Scientist: The target is NADH-quinone oxidoreductase subunit C from an unclassified Candidatus Eisenbacteria, possibly just one domain: MAEAPPAGLAPVRIEEKLHRRFPDVPFLRQEGEAVRDHTLFVPDDRLGDACTFLRDDPELAFTMLVSVAGVDYLPRDPRFEVVYHLLSIPHHARVVLKVQLGDERPRVPSVTGVWPTADWLEREQYDFYGIVFTGHPDLTRILLPETWAGWPLRKDAPLGYQEVAFTHNTPDRMKPDPDLKKLAPKKVQYRAH

The starting design is a 63-residue minibinder: MTEKEFFETIAKYRKVRKEYVDAVDEMVDGVGFNEPAVKELLDLFNEANSLANQFIQYIKERS

Computed backbone of the complex, before any changes:
């Protein structure tokens, strides 16, 4: 008499509900051989409303925000992306939302009003990438000092910039080997400022 | 809390967060939404939140 565990909520059902509720939003499914999870692209200006609906609709009930992760796809345009992993325990479902952000000042609405967990997850991404979560109640650095210059996980951050190992008024761990002057320089050996 | 304890708390938080995400992945992709799996991920989630609350308070006090 025990029933088999219920099947998880189907991706097509999630998309049907989103389309019905937001007929003007495309919610394009990410396709490709490398795509393992049900993944939907969401416009940045519709993210808050979409997330609230995904949380509150009783047939969806995505009440858990598992993670928020920034991605820098340089040299791609759009360059930045924020990835949201949502979980519905009652309906045995996961969905991934992606928001593409197109410039060096990436901005996306905060979802802290939807899931309190977003507070730290968004601050962490701000710390690392300089992605601004608009409306976040306290978007300040948590891992790095406020005086830290730059965004360490961006692809154009200095690649382990190191002291050049030669004489200095500055720390300089990159001293050319005299014999290497006969060879083309390596792409990145060390550099001084 | 000291500055050393602050960074140690963040490091522990990040470790617990990784365990939490891995537990979600194992549940969804592997063992299914059984009661022990759900309990494990919720325990990790609550531990991560507890750690986050500790370093949030530190940040507020230093600002």
């Amino acid at each position: 008499m025990a029933e088999a565990p219920p099947a998880g909520l189907a991706p097509v059902r999630i998309e049907e509900k989103l389309h019905r509720r937001f007929p003007d939003v495309p919610f394009l499914r990410q396709e490709g051989e490398a795509v393992r999870d049900h993944t939907l692209f969401v416009p940045d200006d519709r993210l808050g409303d979409a997330c609230t609906f995904l949380r509150d609709d009783p047939e969806l009930a995505f009440t858990m925000l598992v993670s928020v992760a920034g991605v820098d796809y340089l040299p791609r345009d759009p360059r930045f992306e924020v990835v949201y992993h949502l979980l519905s325990i009652p309906h045995h479902a996961r969905v991934v939302l992606k928001v593409q952000l197109g410039d060096e000042r990436p901005r996306v609405p905060s979802v802290t009003g939807v899931w309190p967990t977003a507070d730290w997850l968004e601050r962490e991404q701000y710390d690392f990438y300089g992605i601004v979560f608009t409306g976040h109640p306290d978007l300040t650095r948590i891992l790095l000092p406020e005086t830290w210059a730059g965004w360490p996980l961006r692809k154009d951050a200095p690649l382990g910039y190191q002291e050049v190992a030669f004489t200095h008024n500055t720390p300089d761990r990159m001293k050319p080997d005299p014999d290497l002057k006969k060879l083309a320089p390596k792409k990145v050996q060390y550099r001084a400022h | 809390m000291t500055e050393k304890e602050f960074f140690e708390t963040i490091a522990k938080y990040r470790k617990v967060r990784k365990e939490y995400v891995d537990a979600v992945d194992e549940m969804v992709d592997g063992v299914g939404f059984n009661e022990p799996a759900v309990k494990e991920l919720l325990d990790l989630f609550n531990e991560a939140n507890s750690l986050a609350n500790q370093f949030i308070q530190y940040i507020k006090e230093r600002s």

Where does it sit?

Colleague: Its two helices cover the target's strand residues M64, V66, L87 and R94, helix residues W120 and E124, and loop residues I142 and L143. All structures and shifts in binding here are computed, not measured. Each round is compared with the template, the best design so far.

Scientist: What do I10->Y and R17->H do?

Colleague: Predicted binding is improved, and this becomes the template. Binder I10 rested against target L143; Y10 keeps that contact, reaches I142 and hydrogen-bonds to E124. H17 bonds to the target's V66 backbone, as the arginine did. Tyrosine plausibly suits a greasy patch beside an acid, though the two changes aren't separated.

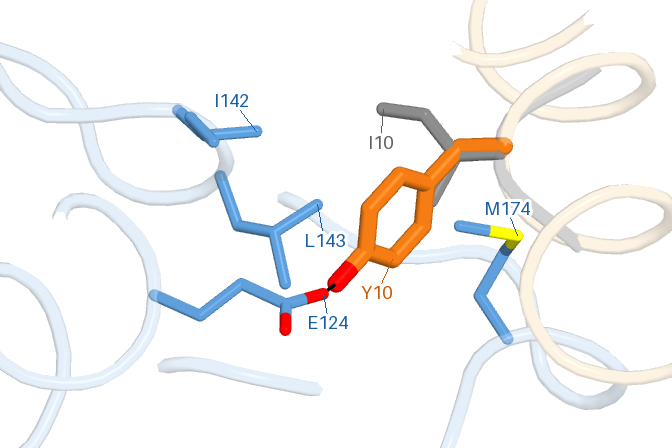
I10->Y near target E124, I142 and L143, with the old side chain gray, the new one orange and target residues blue. Only one of the repeated predictions is pictured each time, with dashes for its possible hydrogen bonds; the text counts only contacts that most of the models share.

Scientist: And V24->L with F45->V?

Colleague: That comes out far behind in the prediction. L24 still meets target V66 and L87, while V45 keeps M64 but loses the phenylalanine's contact with T117. Binder Y10 and M27 also lose touch with target I142 and L87, respectively. Crowding at 24 or a gap at 45 could be responsible.

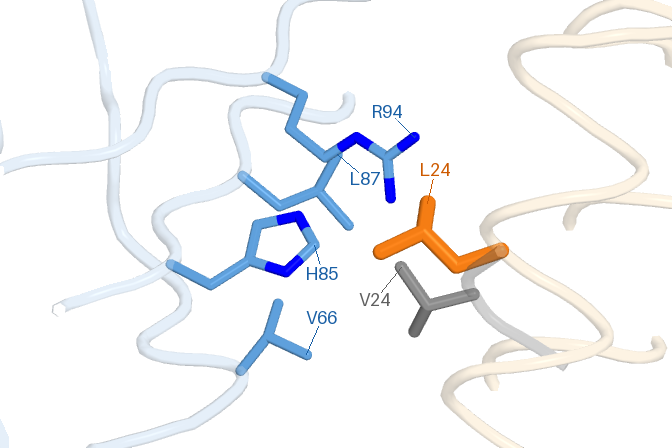
V24->L beside target V66, H85, L87 and R94.

Scientist: How about Y10->R and I59->V?

Colleague: Predicted binding is reduced. R10 trades the hydrogen bond to target E124 for bonds to the backbone of I142 and L143, and the shorter V59 no longer reaches I142. Either loss might outweigh the new bonds, so the template stays.

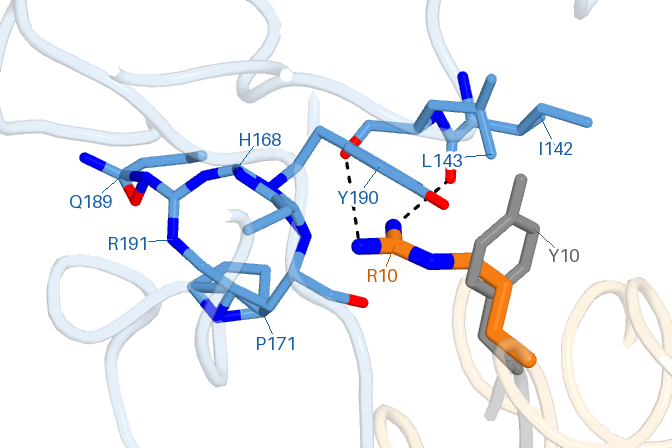
Y10->R with target I142, L143 and H168.

Scientist: What happens with R14->G and D25->N?

Colleague: Predicted binding is essentially unchanged. Glycine gives up the salt bridge to target E124, and N25 replaces the one to target R94 with a hydrogen bond. Neither charge pair seems essential, perhaps because water competes for such groups. Changes that merely tie aren't carried forward.

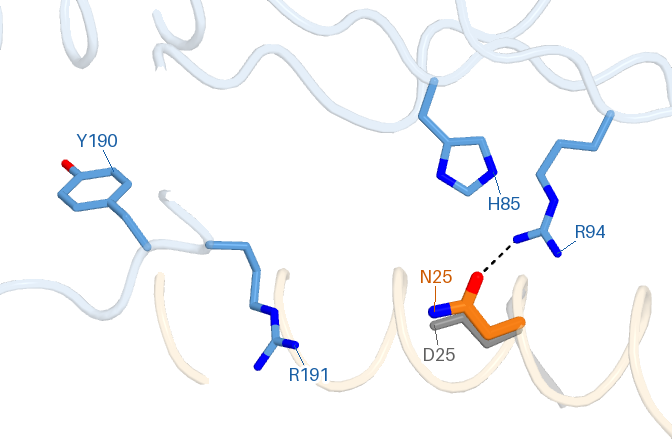
D25->N near target H85 and R94.

Scientist: What about V21->I with N49->T?

Colleague: The prediction is about level. Binder V21 grazes target V66, and isoleucine only adds a brush with S67. T49 lies against target W120 as the asparagine did, so the interface hardly differs.

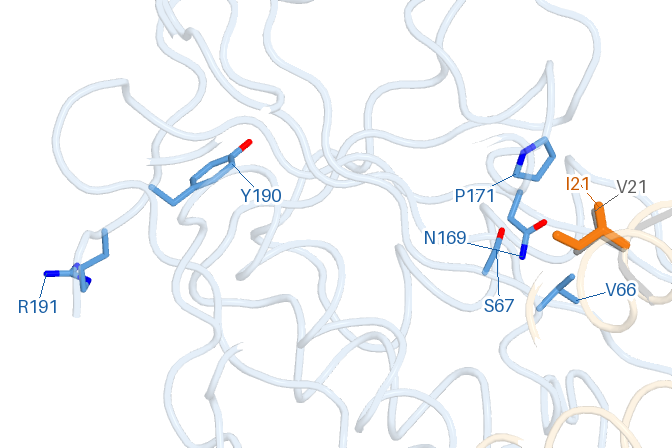
V21->I next to target V66 and S67.

Scientist: Suppose V21->I comes with Y13->W instead.

Colleague: Predicted binding stays about the same. W13 loses the tyrosine's hydrogen bond to target W120 but spreads across W120, L121 and E124, while I21 meets target P171. Broader packing may just offset the missing bond.

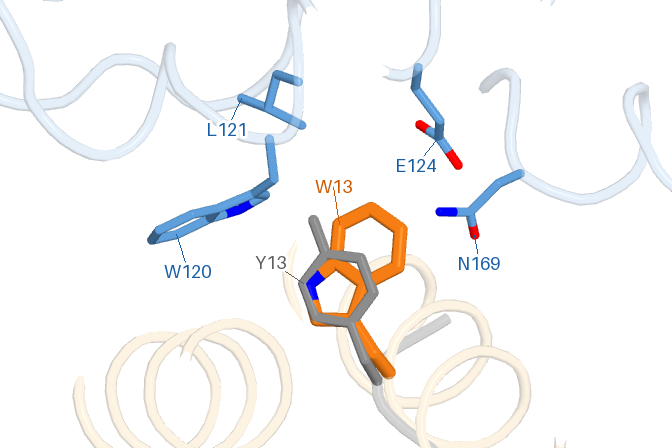
Y13->W among target W120, L121 and E124.

Scientist: What does V28->D do alone?

Colleague: Predicted binding is sharply reduced. Binder V28 leaned on target R94. Aspartate keeps that contact and adds a salt bridge, but brings its negative charge near target D37, and several contacts elsewhere rearrange. Repulsion, plus the cost of stripping water from a carboxylate, probably outweighs the new charge pair.

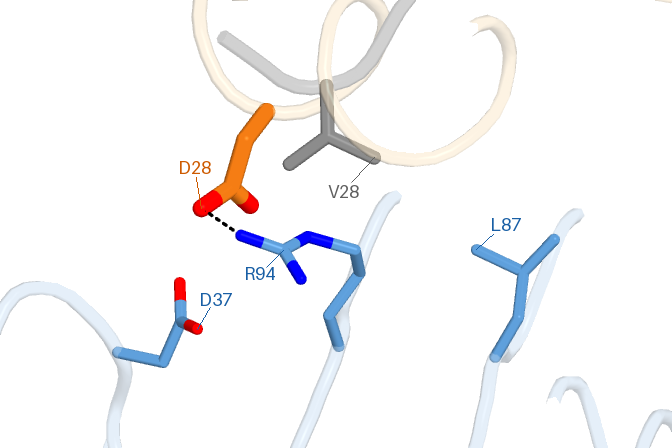
V28->D with target D37, L87 and R94.

Scientist: And R14->L together with V21->I?

Colleague: This pair falls behind in the prediction. L14 loses the salt bridge and only skims target E124 and H168, I21 remains marginal, and binder Y10 leaves target I142. The earlier glycine variant lost that bridge without penalty, so a greasy side chain in polar surroundings may be the trouble.

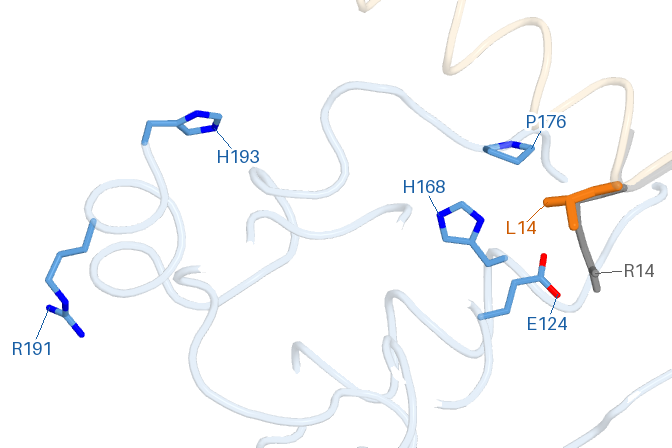
R14->L near target E124 and H168.

Scientist: What comes of A11->V?

Colleague: There is no real difference in predicted binding. Neither alanine nor valine makes a lasting contact with the target, so the added bulk apparently has nothing to engage.

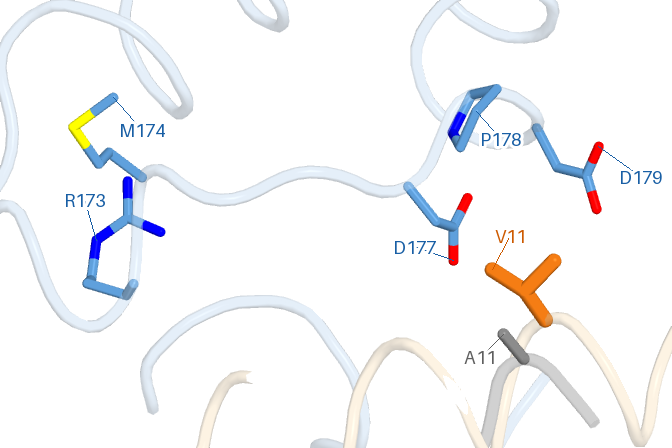
A11->V with target R173, M174 and D177.

Scientist: How does F7->W fare?

Colleague: It roughly ties with the template in the prediction. Binder F7 only brushed target L143, whereas tryptophan settles against L143 and T170. Meanwhile binder Y10 loses target I142, so gain and loss may cancel.

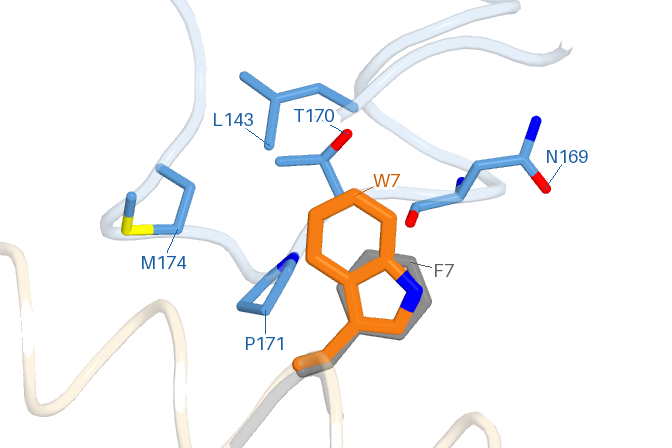
F7->W beside target L143 and T170.

Scientist: What about K18->N and Y20->F?

Colleague: They come out ahead in the prediction, and both enter the template. Position 18 has no stable target contact either way. F20 covers target M64 and V66 as tyrosine did, and binder L42 eases off M64. Shedding a hydroxyl may suit that nonpolar surface, but the contacts don't explain the gain or show which change supplies it.

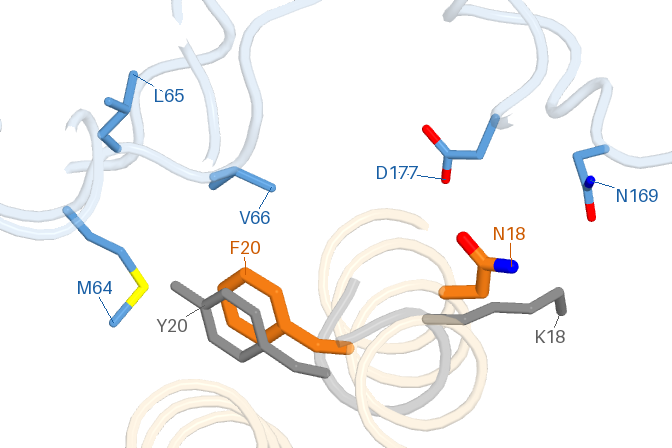
Y20->F and K18->N with target M64, V66, N169 and D177.

Scientist: From that template, what do D29->N and R62->K do?

Colleague: Predicted binding holds about steady, although the pose shifts. N29 gives up both a salt bridge to target R94 and an unfavorable approach to D37, possibly an even trade. K62 loses only the arginine's faint contact with target R141 and I142.

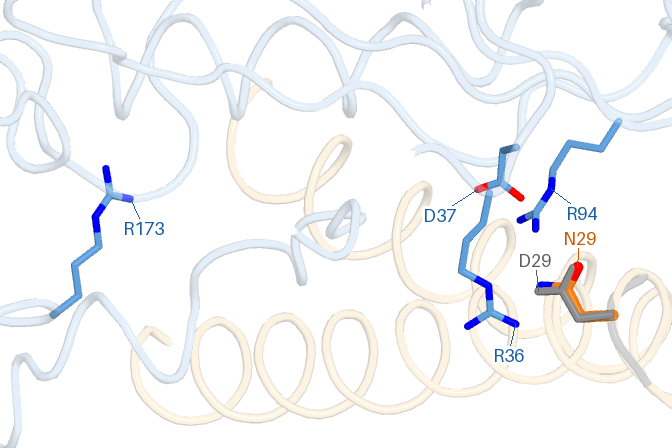
D29->N near target D37 and R94.

Scientist: And L42->I with F45->R?

Colleague: Neither ahead nor behind in the prediction. I42 drops light contacts with target M64 and I89. R45 only grazes M64, L65 and T117, where phenylalanine sat against M64 and T117, and binder H17 loses its backbone bond. The contacts don't explain this tolerance, but it suggests that losing the ring at 45 doesn't by itself account for the earlier V24->L, F45->V result.

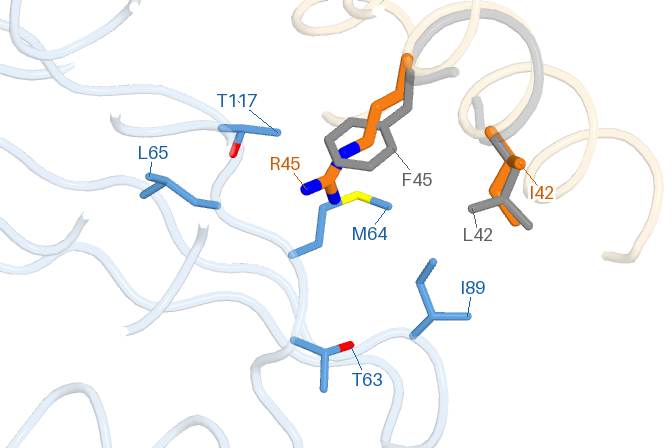
F45->R and L42->I by target M64, I89 and T117.

Scientist: What happens with R14->Y and F20->I?

Colleague: That round reduces predicted binding. Y14 offers no stable contact in place of the salt bridge to target E124, and I20 leaves M64 and scarcely reaches V66. The pose moves, separating binder F6 from target I142 and binder I56 from target R123. A branched side chain may cover the strand less well than a ring, though Y14 could share the blame.

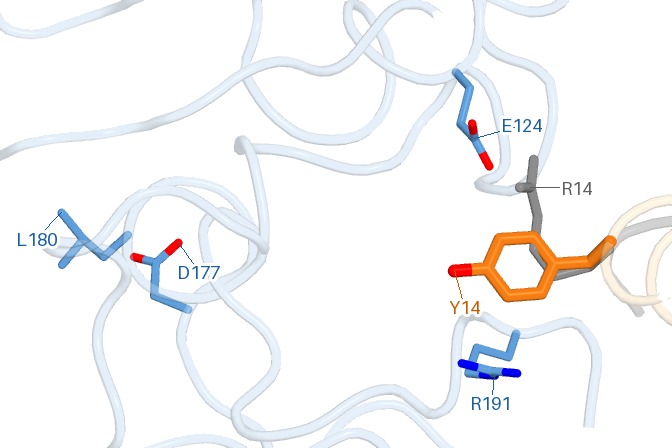
R14->Y with target E124, D177 and L180.

Scientist: What does F55->L do by itself?

Colleague: Predicted binding is improved, so L55 joins the template. Phenylalanine touched target W120 and I142; leucine keeps only W120. The pose shifts, taking binder F6 and Y10 from I142 onto W120. Binder N49 gains a hydrogen bond to target T117, while Y13 loses its bond to W120. The smaller side chain seems to let the helices settle differently around that tryptophan.

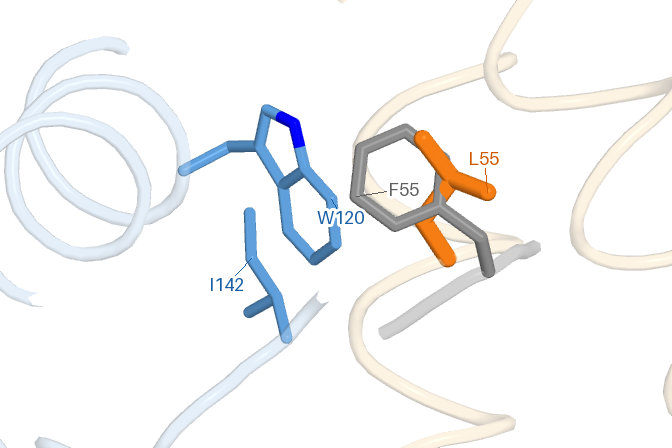
F55->L beside target W120 and I142.

Scientist: How about F20->H with R62->K?

Colleague: The prediction is much the same. H20 keeps target M64 but not V66, and K62 loses the bond that arginine now makes to the target's R141 backbone. Binder H17 loses its bond to V66 but meets target L121, and binder L42 reaches target I89. That new packing may compensate.

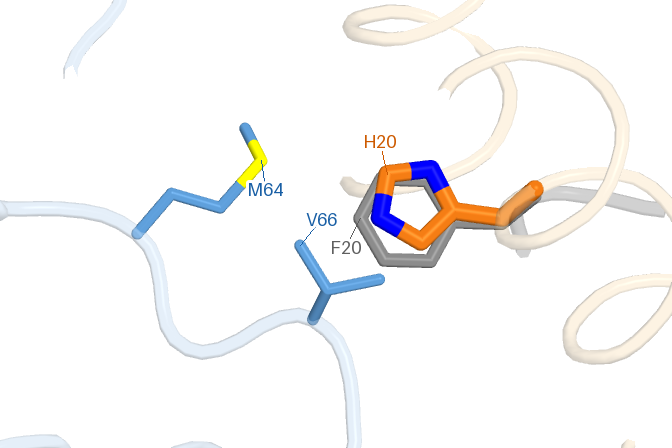
F20->H next to target M64 and V66.

Scientist: And L55->M with I59->V?

Colleague: Predicted binding is effectively unchanged. Methionine rests on target W120 as leucine did. V59 keeps W120 but loses I142, whose backbone gains a hydrogen bond from binder R62. Modest aliphatic swaps appear acceptable here, at least together.

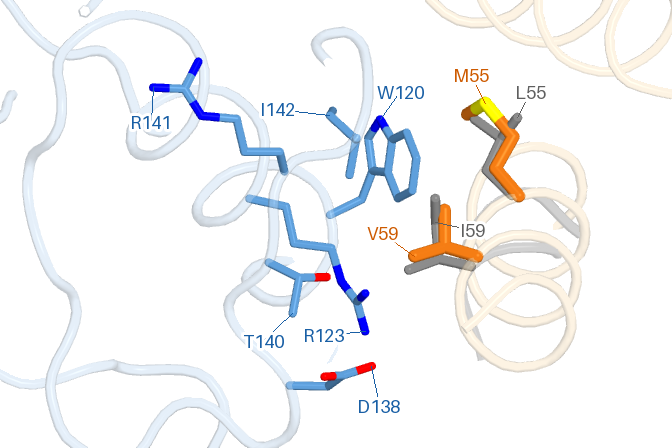
I59->V and L55->M with target W120, R141 and I142.

Scientist: What do H17->S and I59->W give?

Colleague: They come out behind in the prediction. Serine loses the histidine's bond to the target's V66 backbone and its contact with S67. W59 still touches target W120 and I142, but the pose shifts and binder R62 loses its bond to R141. Both bonds vanish in an earlier round without cost, so lost packing at 17 or excess bulk at 59 seems the likelier cause.

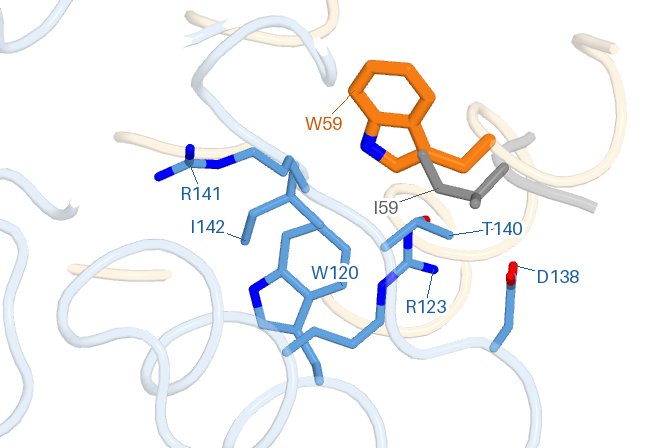
I59->W near target W120, R141 and I142.

Scientist: Which design is best overall?

Colleague: The one carrying I10->Y, R17->H, K18->N, Y20->F and F55->L. It comes out far ahead of the start in the prediction, with a confidently modelled interface. Its sequence is: MTEKEFFETYAKYRKVHNEFVDAVDEMVDGVGFNEPAVKELLDLFNEANSLANQLIQYIKERS

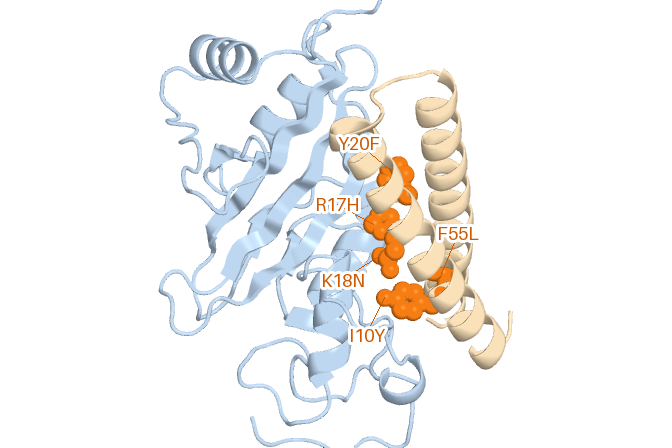
The whole final complex, with the target pale blue, the binder pale orange and side chains that differ from the start as orange spheres.

Scientist: So what does this target want from a binder?

Colleague: The predictions favor nonpolar cover over two patches. Around target W120, the binder places aromatic F6, Y10 and Y13 along with A52, L55, I56 and I59. Leucine is preferred to phenylalanine at 55, the only gain traced to a single change, and methionine appears tolerated. At 10, the favored tyrosine offers a ring for L143 and a hydroxyl for E124.

On the target's strands, they favor a ring at binder position 20 against M64, valines at 24 and 28 against V66, L87 and R94, and a side chain at 17 long enough to reach the strand. Binder F33 and V38 extend the cover to target I89, though neither is varied. The salt bridges from binder 14, 25 and 29 appear negotiable, and extra bulk at 7, 11 or 21 brings no predicted benefit.

The clearest thing to avoid is an acid at binder position 28, beside target D37. The predictions also strongly disfavor leucine at 24 combined with valine at 45. Arginine at 10, leucine or tyrosine at 14, serine at 17, isoleucine at 20 and tryptophan at 59 deserve caution too, though each appears only alongside another change.